# Antibody Fv mutants against Rhodobiaceae dihydrodipicolinate reductase

The binder covered a patch of loops and adjoining strands, rich in acidic side chains, on dihydrodipicolinate reductase from a Rhodobiaceae bacterium. All structures and binding effects here were computed rather than measured, and may be mistaken.

Target sequence: MKRLSFLVLAIFALGFTGSAHAQGGSGPAIDVAGKYDVEGENSDGTTYSGTAEIIMTGRGTCTIRWVFGDENAEGICMVRGRIFTSAYWLKGAVGLASYDIRDDGSMHGLWTLSDDDEPGTETLTLSK

Starting Fv: VH: EVQLLESGGGLVQPGGSLRLSCAASGFTNPNAGMSWVRQAPGKGLEWVSAISGLRGVTYYADSVKGRFTISRDNSKNTLYLQMNSLRAEDTAVYYCAKKKRRIYYWGQGTLVTVSS VL: DIQMTQSPSSLSASVGDRVTITCRASQSFYSSVNWYQQKPGKAPKLLIYATSKLQSGVPSRFSGSGSGTDFTLTISSLQPEDFATYYCQQSDVGSVLTFGQGTKVEIK

Binder residues are marked HC (heavy chain) or LC (light chain) and numbered sequentially along each chain; unmarked residues are the target's. Each mutant was built on and compared with the parent sequence, the best design up to that point.

Mutant 1. LC Phe29His altered a CDR-L1 residue that lay against Phe68 and Glu71. Predicted affinity for the target, with the parent sequence as reference, was maintained. Histidine kept the Phe68 contact and met Gly69, so another flat ring apparently sufficed in this pose. The mutation was not kept.

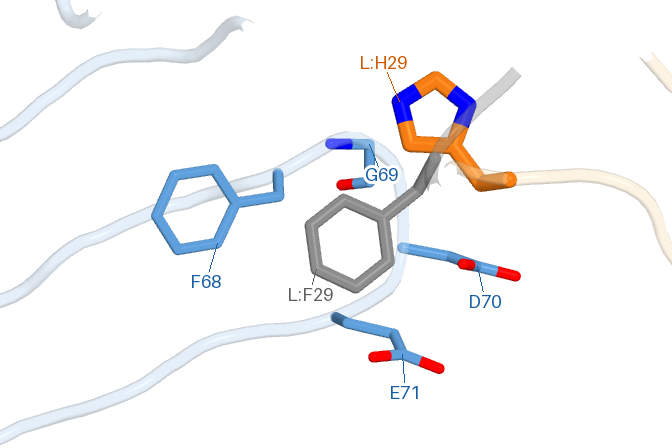
LC Phe29His near Phe68, Gly69 and Glu71, with the old side chain gray, the new one orange and target residues blue. In every panel, a dashed line is a polar contact in that particular model; the text counts only contacts that most of the models share.

Mutant 2. HC Thr28Ile/Gly33Met/Gly53Phe/Val57Ser changed residues that, respectively, grazed Asp117, grazed Asp115, skimmed Gly92, Ala93 and Ser114, and rested on Gly92. In silico, affinity declined relative to the parent sequence. No reliable pose emerged, though bulky replacements for the glycines may have crowded the target's loops.

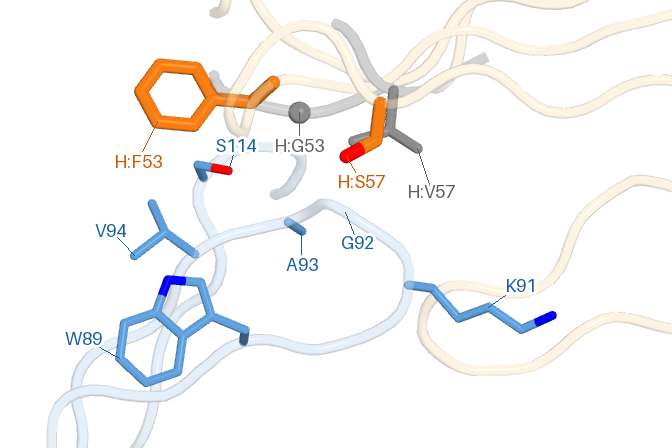
HC Gly53Phe/Val57Ser with Gly92, Ala93 and Ser114.

Mutant 3. HC Ser52Ala/Tyr104Phe with LC Gly94Val replaced a serine hydrogen-bonded to Asp115, a tyrosine without stable contact and a glycine that brushed Lys91. Predicted affinity improved, making this the parent sequence. LC Val94 packed against Lys91 and Gly92. Asp115 lost the serine's hydrogen bond and its salt bridge to HC Lys99, but bonded to the HC Gly53 backbone. The added packing may have outweighed those losses.

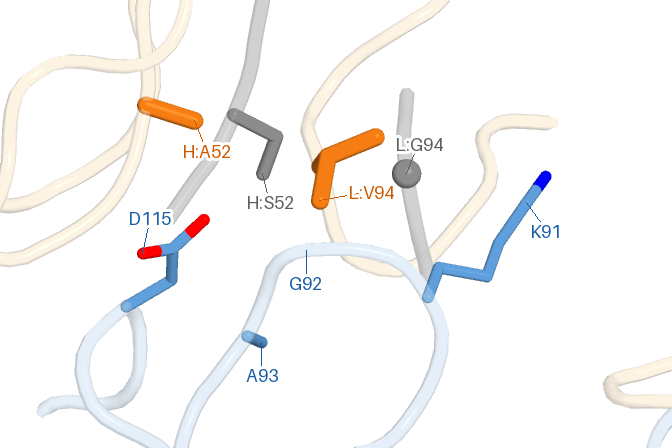
LC Gly94Val and HC Ser52Ala with Lys91, Gly92 and Asp115.

Mutant 4. HC Thr28Ser/Asn31Arg/Gly53Ala altered light contacts with Asp117, Ser114 and Asp115, plus the glycine whose backbone bonded to Asp115. Modelled affinity decreased sharply, and the complex could not be placed reliably. Even a methyl group at HC 53 may have disturbed that backbone, although the other mutations could be responsible.

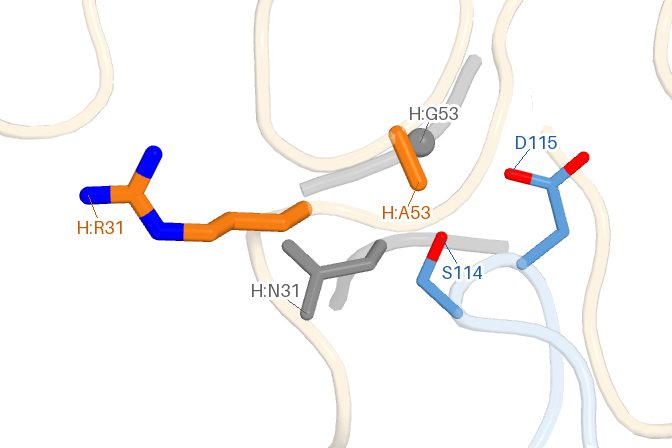
HC Gly53Ala/Asn31Arg beside Ser114 and Asp115.

Mutant 5. HC Asn31Phe replaced a CDR-H1 residue in marginal contact with Ser114 and Asp115. In silico, affinity improved over the parent sequence, and the mutation was carried forward. The ring only grazed Asp115, so the benefit was probably indirect. HC Lys99 regained its Asp115 salt bridge, HC Arg102 left Asp44 and hydrogen-bonded to Asn42, and LC Ser28 bonded to Glu71.

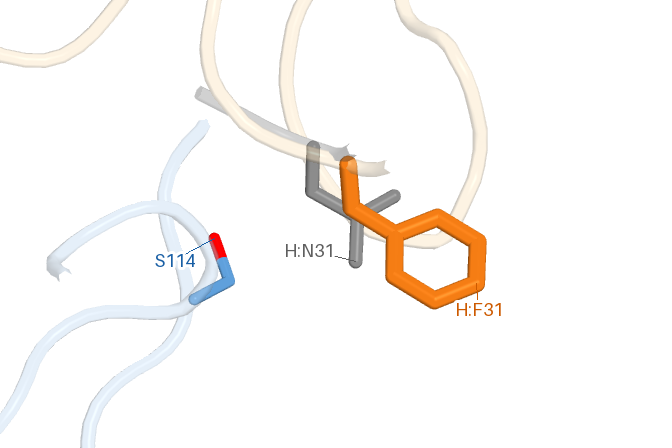
HC Asn31Phe near Ser114.

Mutant 6. HC Arg101Ser/Arg102Met with LC Ser95Ala removed CDR-H3 arginines paired with Glu118 and Asp116, respectively, and a serine that brushed Asp115. Expected affinity was greatly reduced, with no dependable pose. Neutral side chains cannot form salt bridges with this acidic loop, which was the likeliest cause.

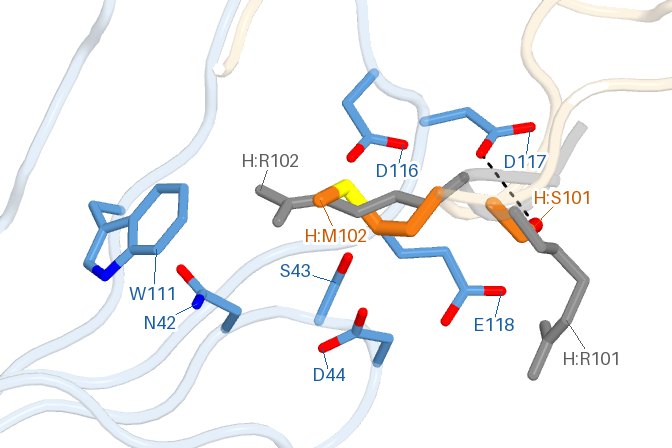
HC Arg101Ser/Arg102Met with Asn42, Asp116, Asp117 and Glu118.

Mutant 7. HC Leu54Ile/Arg55Pro/Gly56Asp with LC Thr51Ile changed a leucine that skimmed Ser114 and three residues lacking persistent contacts. Predicted affinity increased, and all four mutations entered the parent sequence. HC Ile54 packed on Ser114 and LC Ile51 grazed Thr46, while HC Pro55 and HC Asp56 made no lasting contact. Closer packing, or a CDR-H2 stiffened by proline, may have helped.

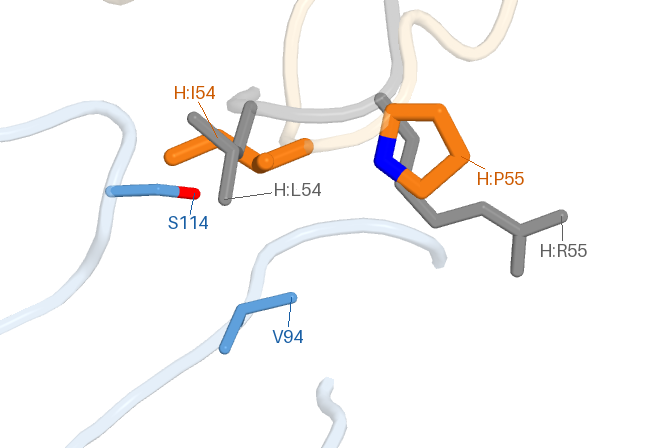
HC Leu54Ile/Arg55Pro near Val94 and Ser114, with the old binder overlaid on the new pose.

Mutant 8. HC Gly33Tyr/Arg101His with LC Ser31Asn/Val94Asn altered residues that, in order, bonded to Asp115 through the backbone, paired with Glu118, brushed Thr46 and packed on Lys91 and Gly92. In silico, affinity fell far below that of the parent sequence. HC Tyr33 lacked the backbone bond, and HC His101, probably uncharged, touched Glu118 without a salt bridge. LC Asn94 moved to Ala93, and LC Ser32 lost its bond to Asp44. The lost polar contacts plausibly added up.

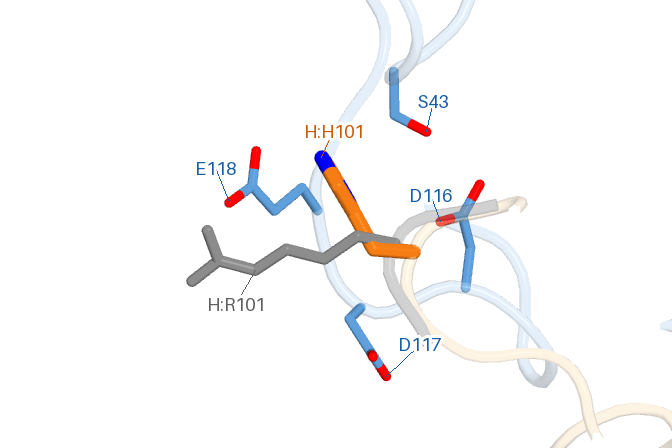
HC Arg101His beside Asp116, Asp117 and Glu118.

Mutant 9. HC Ala32Gly/Gly33Ala/Arg102Met with LC Ser91Tyr changed an alanine near Ser114 and Asp115, the glycine bonded to Asp115, the arginine holding Asn42 and Asp116, and a serine without stable contact. Computed affinity was much reduced. HC Ala33 kept the backbone bond, but HC Met102 merely packed on Asp44. Losing the arginine's polar contacts probably mattered most, even though HC Lys99 picked up Asp116.

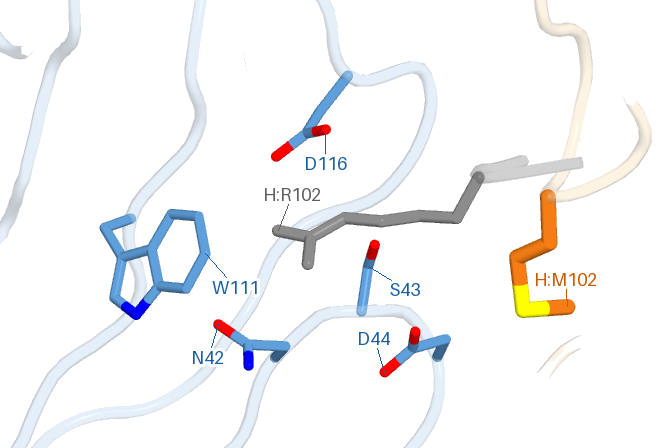
HC Arg102Met with Asn42, Asp44 and Asp116.

Mutant 10. LC Phe29Asn replaced a ring that by now nestled among Tyr48, Phe68, Leu90 and Trp111, with its backbone bonded to Asn42 and Glu71. Predicted affinity decreased. Asparagine only skimmed Phe68 through Glu71, and the backbone bonds were gone. A small amide probably could not fill this hydrophobic site, whereas histidine, tested in an earlier pose, had at least supplied a ring.

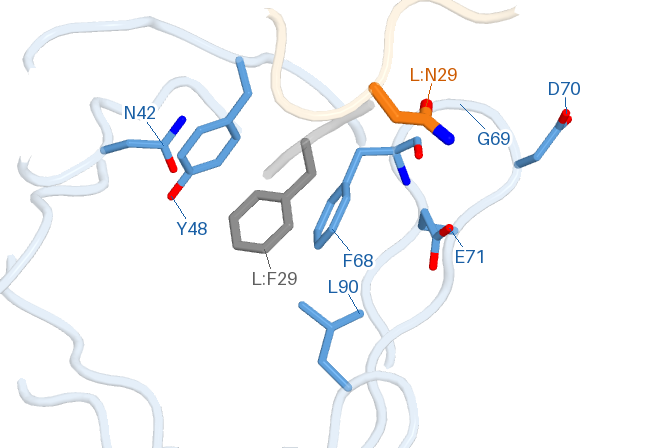
LC Phe29Asn with Tyr48, Phe68, Glu71 and Leu90.

Mutant 11. HC Phe31Leu/Phe104Tyr with LC Val94Gly changed a ring grazing Ser114 and Asp115, another without stable contact, and the valine lying on Lys91 and Gly92. In silico, affinity declined relative to the parent sequence. LC Gly94 gave up that packing for a backbone bond to Asp115, and LC Asp92 sat near the like-charged Glu71. The HC contacts scarcely changed, suggesting without proving that the valine was useful.

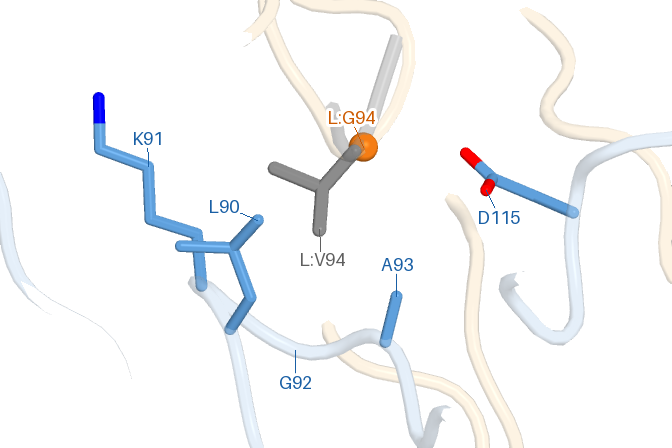
LC Val94Gly with Lys91, Gly92 and Asp115.

Mutant 12. LC Ser31Val replaced a residue just within reach of Thr46. Predicted affinity was essentially unchanged, and the parent sequence was retained. Valine touched Thr46 just as lightly, so this peripheral position seemed to gain nothing from a hydrophobic side chain.

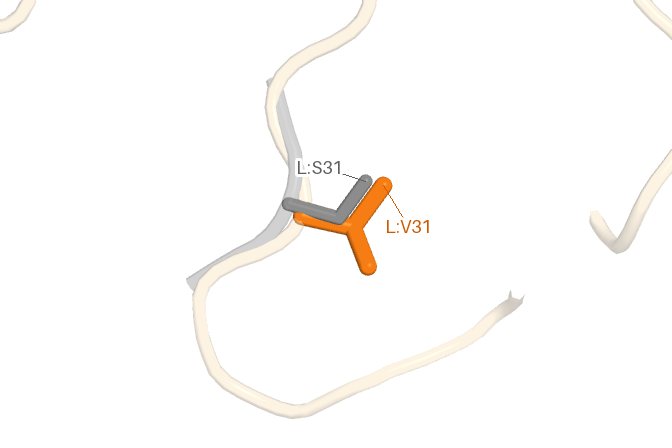
LC Ser31Val, with no target residue near enough to draw.

Mutant 13. HC Ile54Pro/Tyr59Arg/Arg101Lys altered residues that, respectively, packed on Ser114, bonded to the Lys91 backbone and paired with Glu118. Modelled affinity increased, and this mutant became the parent sequence. HC Arg59 and HC Lys101 preserved those polar contacts, and HC Pro54 added a backbone bond to Ser114. HC Pro55 reached Val94 and HC Lys99 paired with Asp116, although some LC packing on Lys91 was lost. A better-seated CDR-H2 may explain the gain, but no mutation was tested alone.

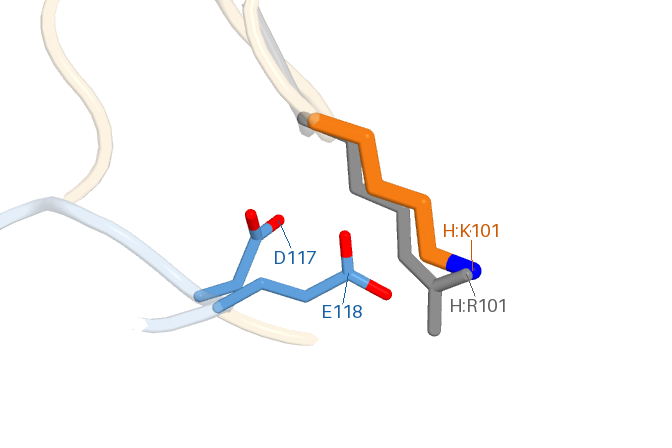
HC Arg101Lys beside Asp117 and Glu118.

Mutant 14. LC Ala50Arg replaced a small CDR-L2 residue resting on Asp44. In silico, affinity declined steeply relative to the parent sequence. Arginine bonded to the Asp44 backbone but formed no salt bridge. Meanwhile, HC Asn29 and HC Pro54 lost their bonds to Asp115 and Ser114, and HC Pro55 left Val94. The long side chain probably shifted the whole Fv, despite its seemingly suitable charge.

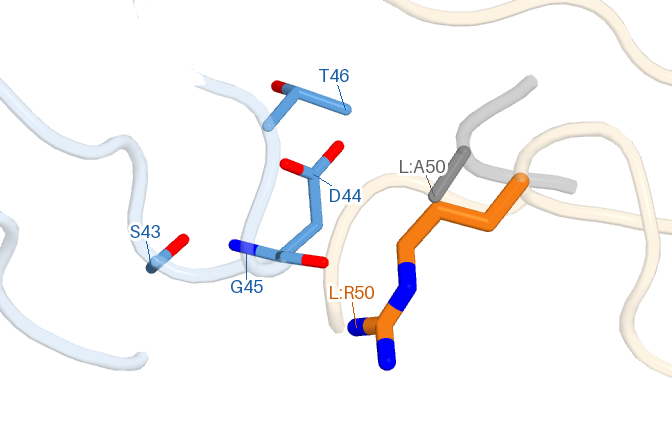
LC Ala50Arg with Ser43, Asp44, Gly45 and Thr46.

Mutant 15. HC Ala32Ser/Arg59Leu with LC Phe29Arg/Ile51Val changed residues that, in order, grazed Asp115, bonded to the Lys91 backbone, filled the hydrophobic site and packed on Thr46. Expected affinity was greatly reduced. LC Arg29 paired with Glu71 but lost Tyr48, Leu90 and Trp111, while HC Leu59 and LC Val51 had little or no contact. The salt bridge apparently could not offset the lost packing and hydrogen bonds.

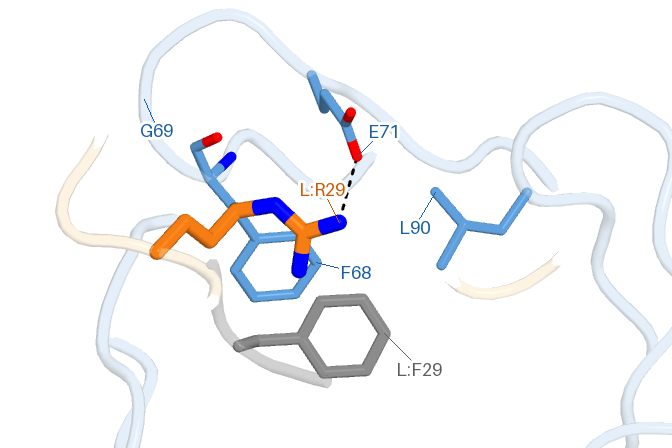
LC Phe29Arg near Phe68, Glu71 and Leu90, with the old binder overlaid on the new pose.

Mutant 16. HC Asn29Phe/Lys101Ser/Arg102Met removed an asparagine bonded to the Asp115 backbone and the basic residues paired with Glu118 and Asp116. Predicted affinity decreased sharply, and no trustworthy pose was found. As in mutant 6, stripping charge from CDR-H3 was the probable cause.

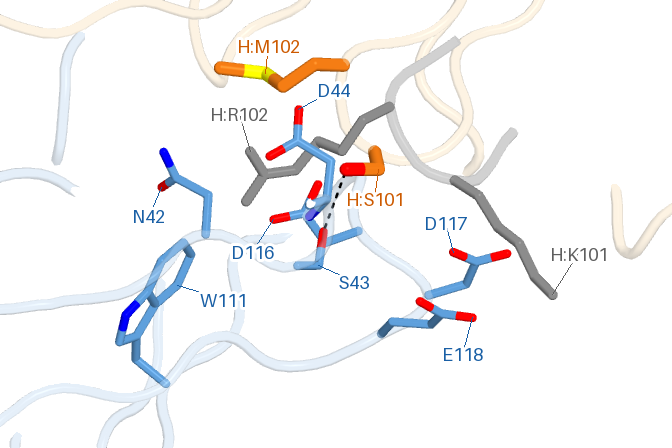
HC Lys101Ser/Arg102Met with Asn42, Asp116, Asp117 and Glu118.

The best design overall was mutant 13, which also carried the changes from mutants 3, 5 and 7. Its interface was modelled with confidence, and its predicted affinity was far above that of the starting Fv.

Final Fv: VH: EVQLLESGGGLVQPGGSLRLSCAASGFTNPFAGMSWVRQAPGKGLEWVSAIAGPPDVTRYADSVKGRFTISRDNSKNTLYLQMNSLRAEDTAVYYCAKKKKRIFYWGQGTLVTVSS VL: DIQMTQSPSSLSASVGDRVTITCRASQSFYSSVNWYQQKPGKAPKLLIYAISKLQSGVPSRFSGSGSGTDFTLTISSLQPEDFATYYCQQSDVVSVLTFGQGTKVEIK

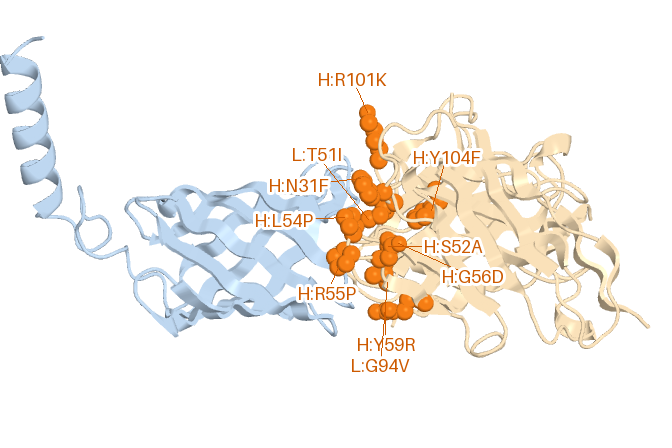
The final complex, with the target pale blue, the binder pale orange and side chains that differ from the start as orange spheres.

The predictions favored, above all, positive charge facing the acidic loop from Asp115 to Glu118: lysine at HC 99, lysine or arginine at HC 101, and arginine at HC 102. They also favored an aromatic ring at LC 29 among Tyr48, Phe68, Leu90 and Trp111, with LC Tyr30, LC Val93 and LC Val94 packing nearby. The best model paired these with a proline-rich CDR-H2 against Ser114 and Val94, a hydrogen-bond donor at HC 59, and phenylalanine at HC 31, which seemed to act indirectly.

The models argued against asparagine or arginine at LC 29, and against arginine in place of the small LC Ala50, even beside an aspartate. Neutralizing HC 101 or HC 102, or enlarging HC Gly33 or HC Gly53, always accompanied weaker predicted binding, though these changes were only tested alongside others.